# A helical minibinder against Rap1 GTPase-GDP dissociation stimulator 1

The starting design was a 74-residue, three-helix minibinder that laid its first and third helices against a helical face of Rap1 GTPase-GDP dissociation stimulator 1 from Clupeocephala. All structures and binding outcomes here were computed, and none was measured.

Target: MKEKQKAFVMDIKDEGRSAVDLAGGAQIVAEHIKSLYQNTEPENEKLLTVFCGMLMNYSNDNDSLQAQLINMGVIPTLVKLLGIHSHNVALTEMCLIAFGNLAELESSKEQFASTNIAEELVRLFQKQTEHEKKEMIFEVLAPLAENDVIKLQLVEAGLVECLLRWWLRL

Starting binder: MKSKREIVRKFLKSLLDEMEKQKAYNEGDANGDKSEEAIEKLKELMEELDEADDNEEAKEVLEKILDLLKDYFQ

In silico complex, binder last:
Amino acid sequence: MKEKQKAFVMDIKDEGRSAVDLAGGAQIVAEHIKSLYQNTEPENEKLLTVFCGMLMNYSNDNDSLQAQLINMGVIPTLVKLLGIHSHNVALTEMCLIAFGNLAELESSKEQFASTNIAEELVRLFQKQTEHEKKEMIFEVLAPLAENDVIKLQLVEAGLVECLLRWWLRL
Amino acid sequence: MKSKREIVRKFLKSLLDEMEKQKAYNEGDANGDKSEEAIEKLKELMEELDEADDNEEAKEVLEKILDLLKDYFQ
Repeated sequence: MKEKQKAFVMDIKDEGRSAVDLAGGAQIVAEHIKSLYQNTEPENEKLLTVFCGMLMNYSNDNDSLQAQLINMGVIPTLVKLLGIHSHNVALTEMCLIAFGNLAELESSKEQFASTNIAEELVRLFQKQTEHEKKEMIFEVLAPLAENDVIKLQLVEAGLVECLLRWWLRL
Repeated sequence: MKSKREIVRKFLKSLLDEMEKQKAYNEGDANGDKSEEAIEKLKELMEELDEADDNEEAKEVLEKILDLLKDYFQ
């Protein structure tokens, strides 16, 4: 039945359409994050951590899902989430990994540049006392800094001083 | 794991590359001349940073680098 192939939104997706299932799941996760990101109650933060973890997994080494998530506008939401929930270690680490995954696509850089991510990342970098945590944040900063606009935003946010103080242990 | 020195040097090199791009864009005017001076000074300071044997030497060089970059990007 030929209409079944065009209307196979549900039918043929079961077989070779795990990409369609992933795209649908990514959309649902992004929508939940957008609806919930402002709520700082502990149960909501646990739920956000789960959704951000799923988003991290969807965006891992998958250009199509990265592009879908970027086109849904999750980057501004995740940057706001990072600022709002900055004391929640698990949640912020999931956001950082998601940022690194999304930053693999150059098209993400324009959206990152439109946010205050540079200020948020520098502030988070300053708060960390552990070398490994600072290194994790720098692994997100480095690909973002390949973009000239974001690079200058990071300089304006004080990244150079932060890096120098870190090296000098101040 | 990357050392702190390697991380810092990588970012400074990226800024130097940005300054070189800005110099090429401004070639032929007064801003191009100031960019050349800043670029040469940054290269000298980065060499001094590589040669610094202790934190006190490194701190003095890094403070000079900070001042240079603040003037250049402001």

At the center, binder Phe11 sat on a hydrophobic patch of target Val155, Leu159, Val160 and Leu163. To one side, the beginning of helix 1 met target Trp166 and Trp167. To the other, binder Glu18 and Lys21 formed salt bridges with target Lys151 and Asp148, respectively. Each variant was made from, and compared with, the baseline, meaning the best design up to that point.

## The tryptophan pair and the hydrophobic patch

The first variant changed binder Arg5, which lay against target Trp167, to Ile. Owing to this mutation, the complex was predicted to weaken. No reliable pose emerged, but a short, branched side chain may cover the indole less well than a long, flexible one.

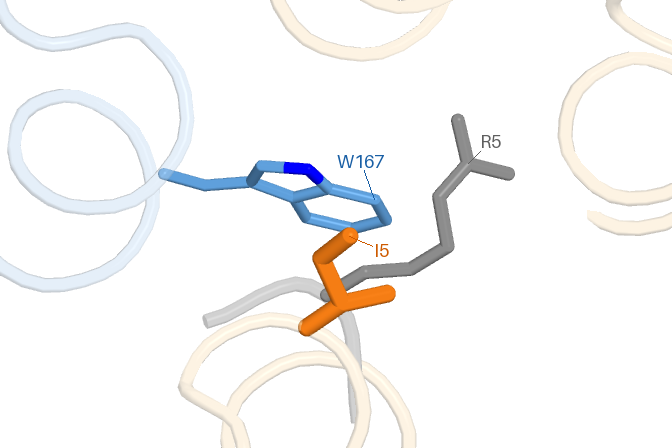
Arg5 to Ile beside target Trp167, with the old side chain gray, the new one orange and target residues blue. Throughout, dashed lines are the polar contacts of just the one model drawn; the discussion ignores those that don't recur across predictions.

Next came Val8 to Ile with Phe73 to Ile. The valine had touched target Leu163 and Trp167, and the phenylalanine target Leu152 and Val155. The computed verdict was an impaired binder. Its placement was uncertain, and either crowding at position 8 or loss of the ring at 73 could have been responsible.

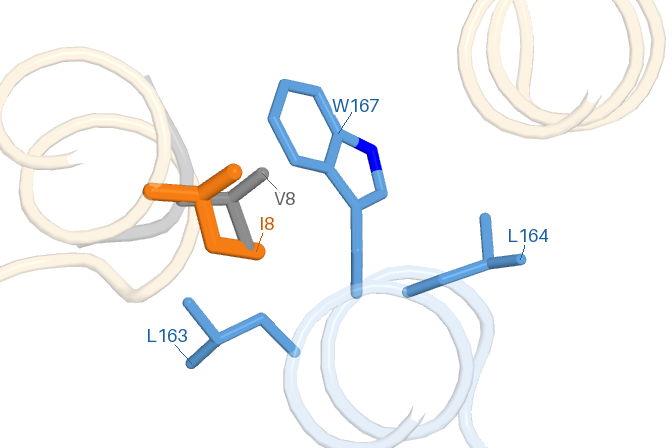
Val8 to Ile with target Leu163, Leu164 and Trp167.

Ile7 to Ser was paired with Ser14 to Ala. Ile7 had rested on target Phe138 and Trp166, while Ser14 hydrogen-bonded to target Lys151. Modeling suggested looser binding, without a dependable pose. Serine probably covers aromatic rings poorly, though alanine also removed a hydroxyl.

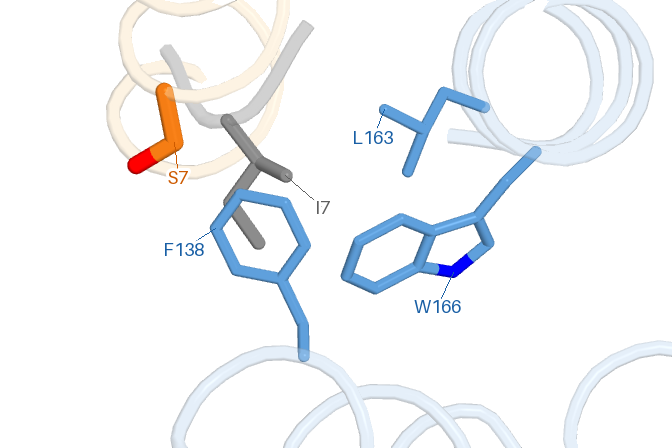
Ile7 to Ser with target Phe138, Leu163 and Trp166.

Another variant combined Lys4 to Trp and Ala58 to Ile. Lys4 had contacted both target tryptophans and hydrogen-bonded to the Trp166 backbone, whereas Ala58 only grazed target Trp167 and Leu168. With these mutations, the predicted complex weakened. Added bulk may have been the trouble, but the geometry was too uncertain to tell.

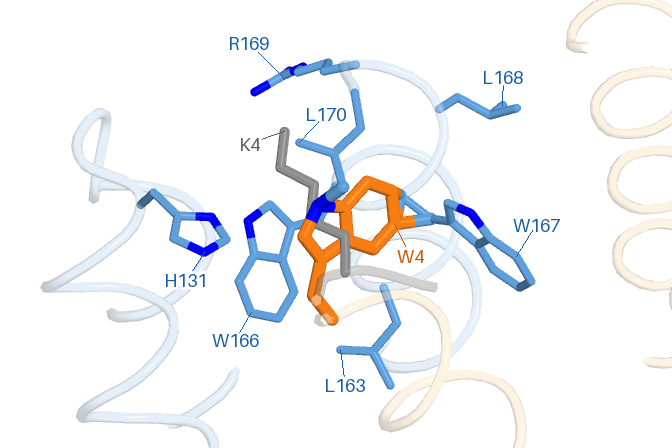
Lys4 to Trp amid target residues including Trp166, Trp167 and Arg169.

Ile7 to Ala and Leu49 to Tyr altered the contact with target Phe138 and Trp166 and the helix 2 contact with target Trp167. The prediction was a poorer binder, with no settled pose. Lost hydrophobic cover at 7 and an oversized ring at 49 were both plausible causes.

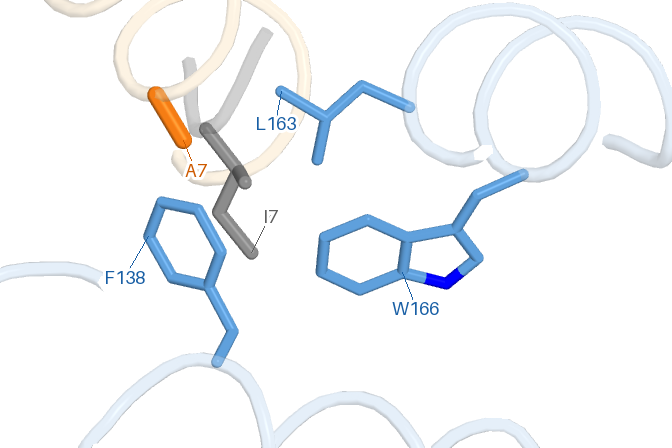
Ile7 to Ala with target Phe138, Leu163 and Trp166.

Val8 to Arg, Leu49 to Ile and Leu62 to Ile all changed neighbors of target Trp167. Val8 had also met target Leu163, and Leu62 target Leu164 and Leu168. The model pointed to looser binding and could not place the binder firmly. A buried charge at position 8 was one suspect, but the mutations could not be separated.

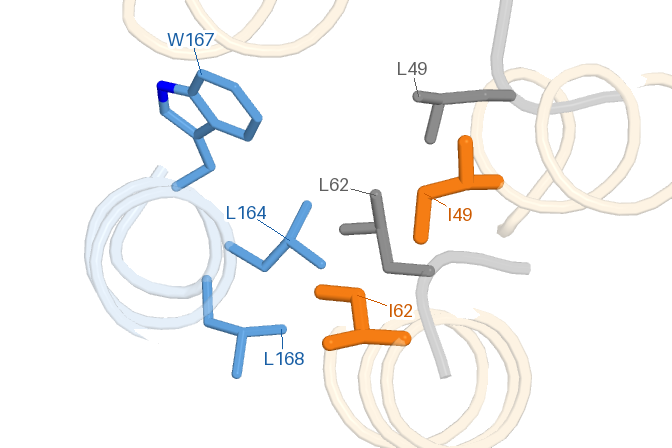
Leu62 to Ile and Leu49 to Ile with target Leu164, Trp167 and Leu168.

On the central patch, Phe11 to Leu came with Leu69 to Ile, whose leucine had touched target Val160. The pair weakened the predicted complex and left its arrangement in doubt. Leucine may be too small to span the patch, although position 69 could have contributed.

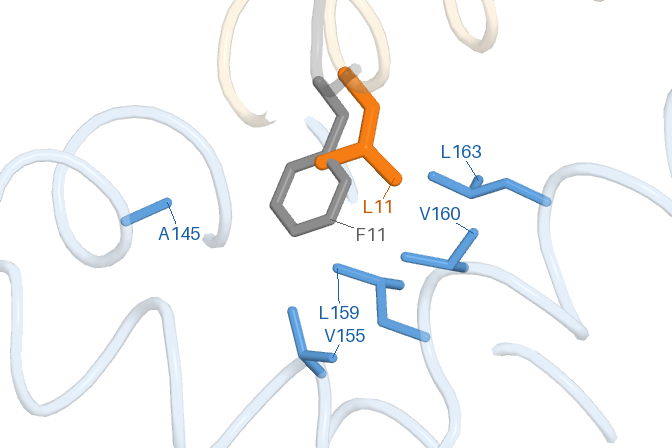
Phe11 to Leu with target Ala145, Val155, Leu159, Val160 and Leu163.

With the starting design still the baseline, Lys4 to Arg changed the residue lying across the target tryptophans, near target Arg169. The computed verdict was a greatly improved binder, which became the baseline. Arg4 hydrogen-bonded to the backbones of both Trp166 and Trp167 and lay against Trp166 and Arg169. Its guanidinium group, with several hydrogen-bond donors, probably outweighed the nearby like charge and the loss of contacts with target Glu132, Glu135 and Val160 by binder Met1, Lys2 and Phe11.

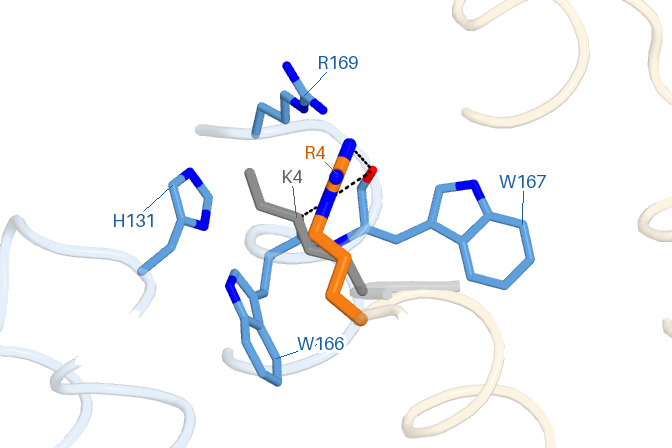
Lys4 to Arg with target His131, Trp166, Trp167 and Arg169.

## The flanking helices and the charged edge

Ala58 to Ile returned alongside Phe73 to Leu, changing a marginal neighbor of target Trp167 and Leu168 and the ring over target Leu152 and Val155. Together they weakened the predicted complex severely. No trustworthy pose was obtained, so crowding at 58 and lost aromatic surface at 73 remained conjectures.

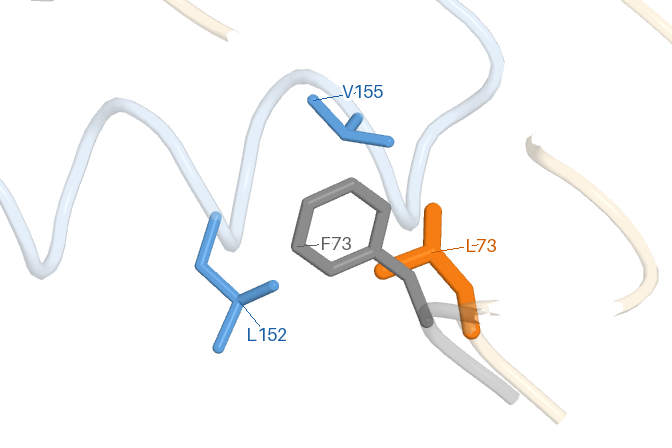
Phe73 to Leu with target Leu152 and Val155.

Phe73 to Tyr altered that same ring, while Met1 to Glu replaced a residue with no persistent target contact. The binder was predicted to be about equivalent, and neither mutation was kept. Tyr73 still covered target Leu152 and Val155, and Glu1 just brushed target Arg169. Retaining an aromatic ring probably preserved the fit.

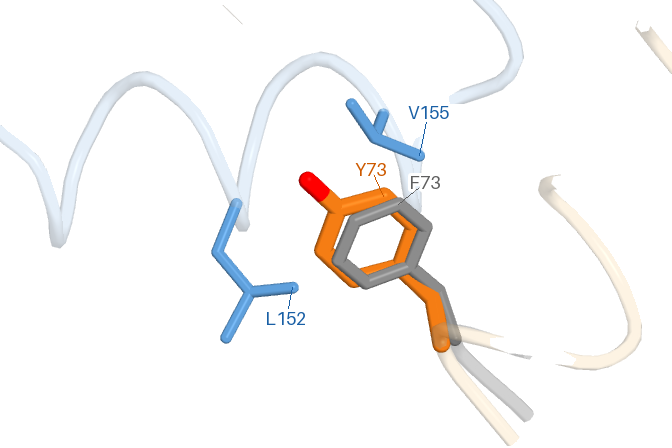
Phe73 to Tyr with target Leu152 and Val155.

Leu49 to Ser, made alone, shortened a side chain resting on target Trp167. The modeled complex suggested looser binding. Ser49 still reached the tryptophan, but a small polar group presumably shielded it less well.

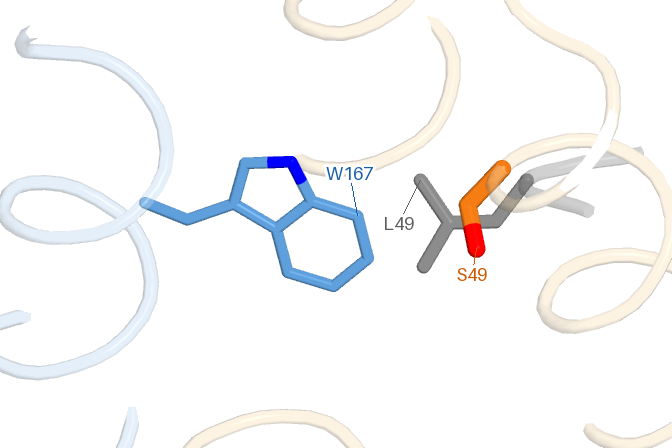
Leu49 to Ser with target Trp167.

Glu18 to Tyr came with Leu66 to Thr. In the baseline, Glu18 lay against the similarly charged target Asp148, and Leu66 touched target Val160 and Glu161. Owing to these mutations, the predicted complex strengthened, and both were carried forward. Tyr18 spread over target Asp148, Lys151 and Leu152, while Thr66 retained only Glu161. Binder Lys70 gained a salt bridge to that glutamate, and binder Ser14 a hydrogen bond to Lys151. Trading repulsion for broad ring contact may have helped, though neither mutation was tested alone.

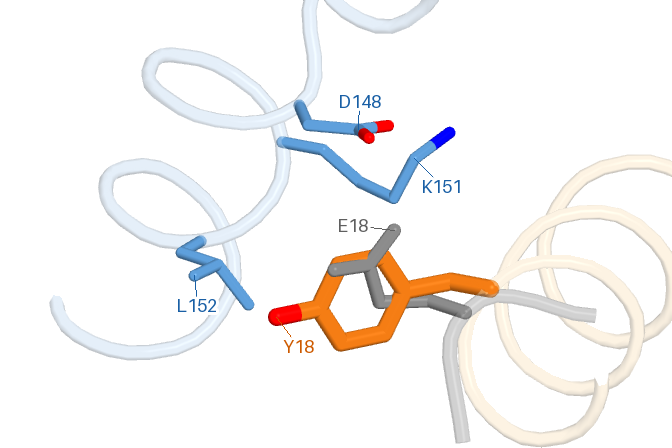
Glu18 to Tyr with target Asp148, Lys151 and Leu152.

## The binder's N-terminus and the surroundings of target Trp167

Lys2 to Met and Arg5 to Lys followed. Lys2 had skimmed target His131 and Glu135, and Arg5 leaned on target Trp167. The prediction was an improved binder, which became the baseline. Met2 hydrogen-bonded through its backbone to His131 and Glu135, and Lys5 kept the tryptophan contact. Binder Ile7 and Lys10 picked up target Glu135 and Phe138, respectively, although the Lys70 salt bridge disappeared. The pair may have let the N-terminus settle closer.

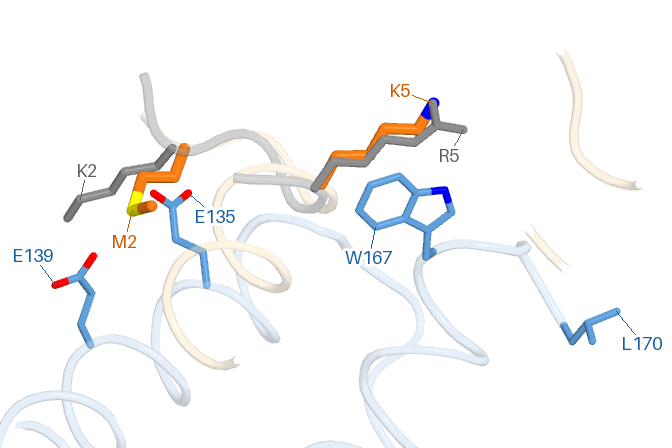
Lys2 to Met and Arg5 to Lys with target Glu135, Glu139, Trp167 and Leu170.

The next variant carried Met1 to Ser, Asp50 to Ala and Leu62 to Ala. Met1 had scarcely reached target Glu135, Asp50 had no consistent target partner, and Leu62 contacted target Leu164, Trp167 and Leu168. The model suggested tighter binding, and all three joined the baseline. Ser1 stayed peripheral, Ala50 grazed Trp167, and Ala62 kept only Leu164. Binder Phe11 regained target Val160, and binder Ile65 reached Leu164. Smaller side chains perhaps allowed closer seating, but no single mutation could be credited.

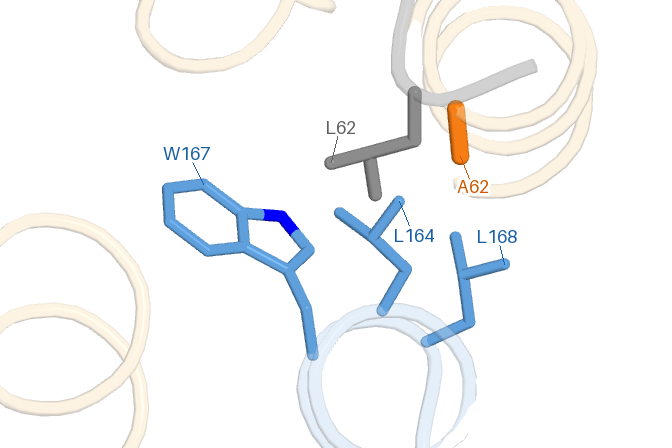
Leu62 to Ala with target Leu164, Trp167 and Leu168.

Lys5 to Arg and Val8 to Thr changed residues touching target Trp167 and, for the valine, target Leu163. With these mutations, predicted binding stayed much as before, so the baseline stood. Those contacts survived, and Thr8 added a hydrogen bond to the Leu163 backbone. Threonine is shaped like valine, and the bond may simply have repaid the cost of burying its hydroxyl.

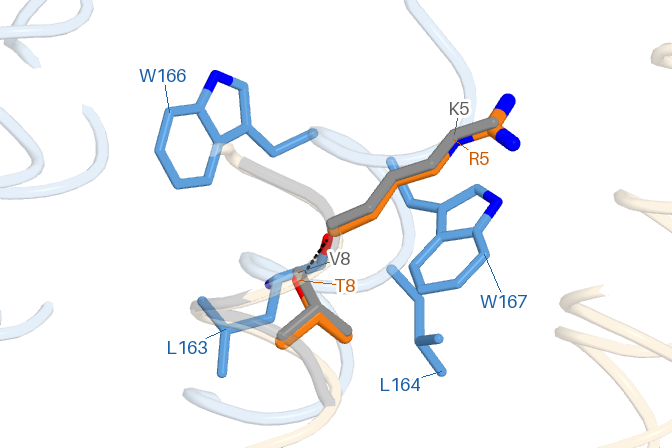
Val8 to Thr and Lys5 to Arg with target Leu163, Leu164, Trp166 and Trp167.

## The interface as a whole

The best design carried Met1 to Ser, Lys2 to Met, Lys4 to Arg, Arg5 to Lys, Glu18 to Tyr, Asp50 to Ala, Leu62 to Ala and Leu66 to Thr. It was predicted to bind far better than the start, through a confidently modeled interface.

Final binder: SMSRKEIVRKFLKSLLDYMEKQKAYNEGDANGDKSEEAIEKLKELMEELAEADDNEEAKEVAEKITDLLKDYFQ

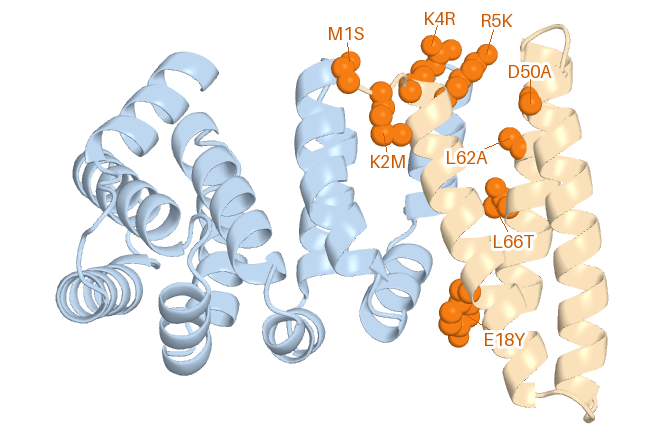
The final complex, with the target pale blue, the binder pale orange and side chains that differ from the start as orange spheres.

The predictions most clearly favored arginine at binder position 4, bonding to the backbone of target Trp166 and Trp167. Around Trp167 they favored a long, flexible Lys or Arg at 5, a valine-sized residue at 8 and leucine at 49. Hydrophobic cover came from binder Ile7, Phe11 and an aromatic ring at 73. In combination with other mutations, they also favored tyrosine over an acid at 18, beside target Asp148, methionine at 2 and smaller residues at 62 and 66.

The predictions disfavored isoleucine at binder position 5 and serine at 49. More tentatively, since these mutations came in groups, they argued against shrinking 7 or 11, enlarging 8 or 58, placing tryptophan at 4, or removing the ring at 73.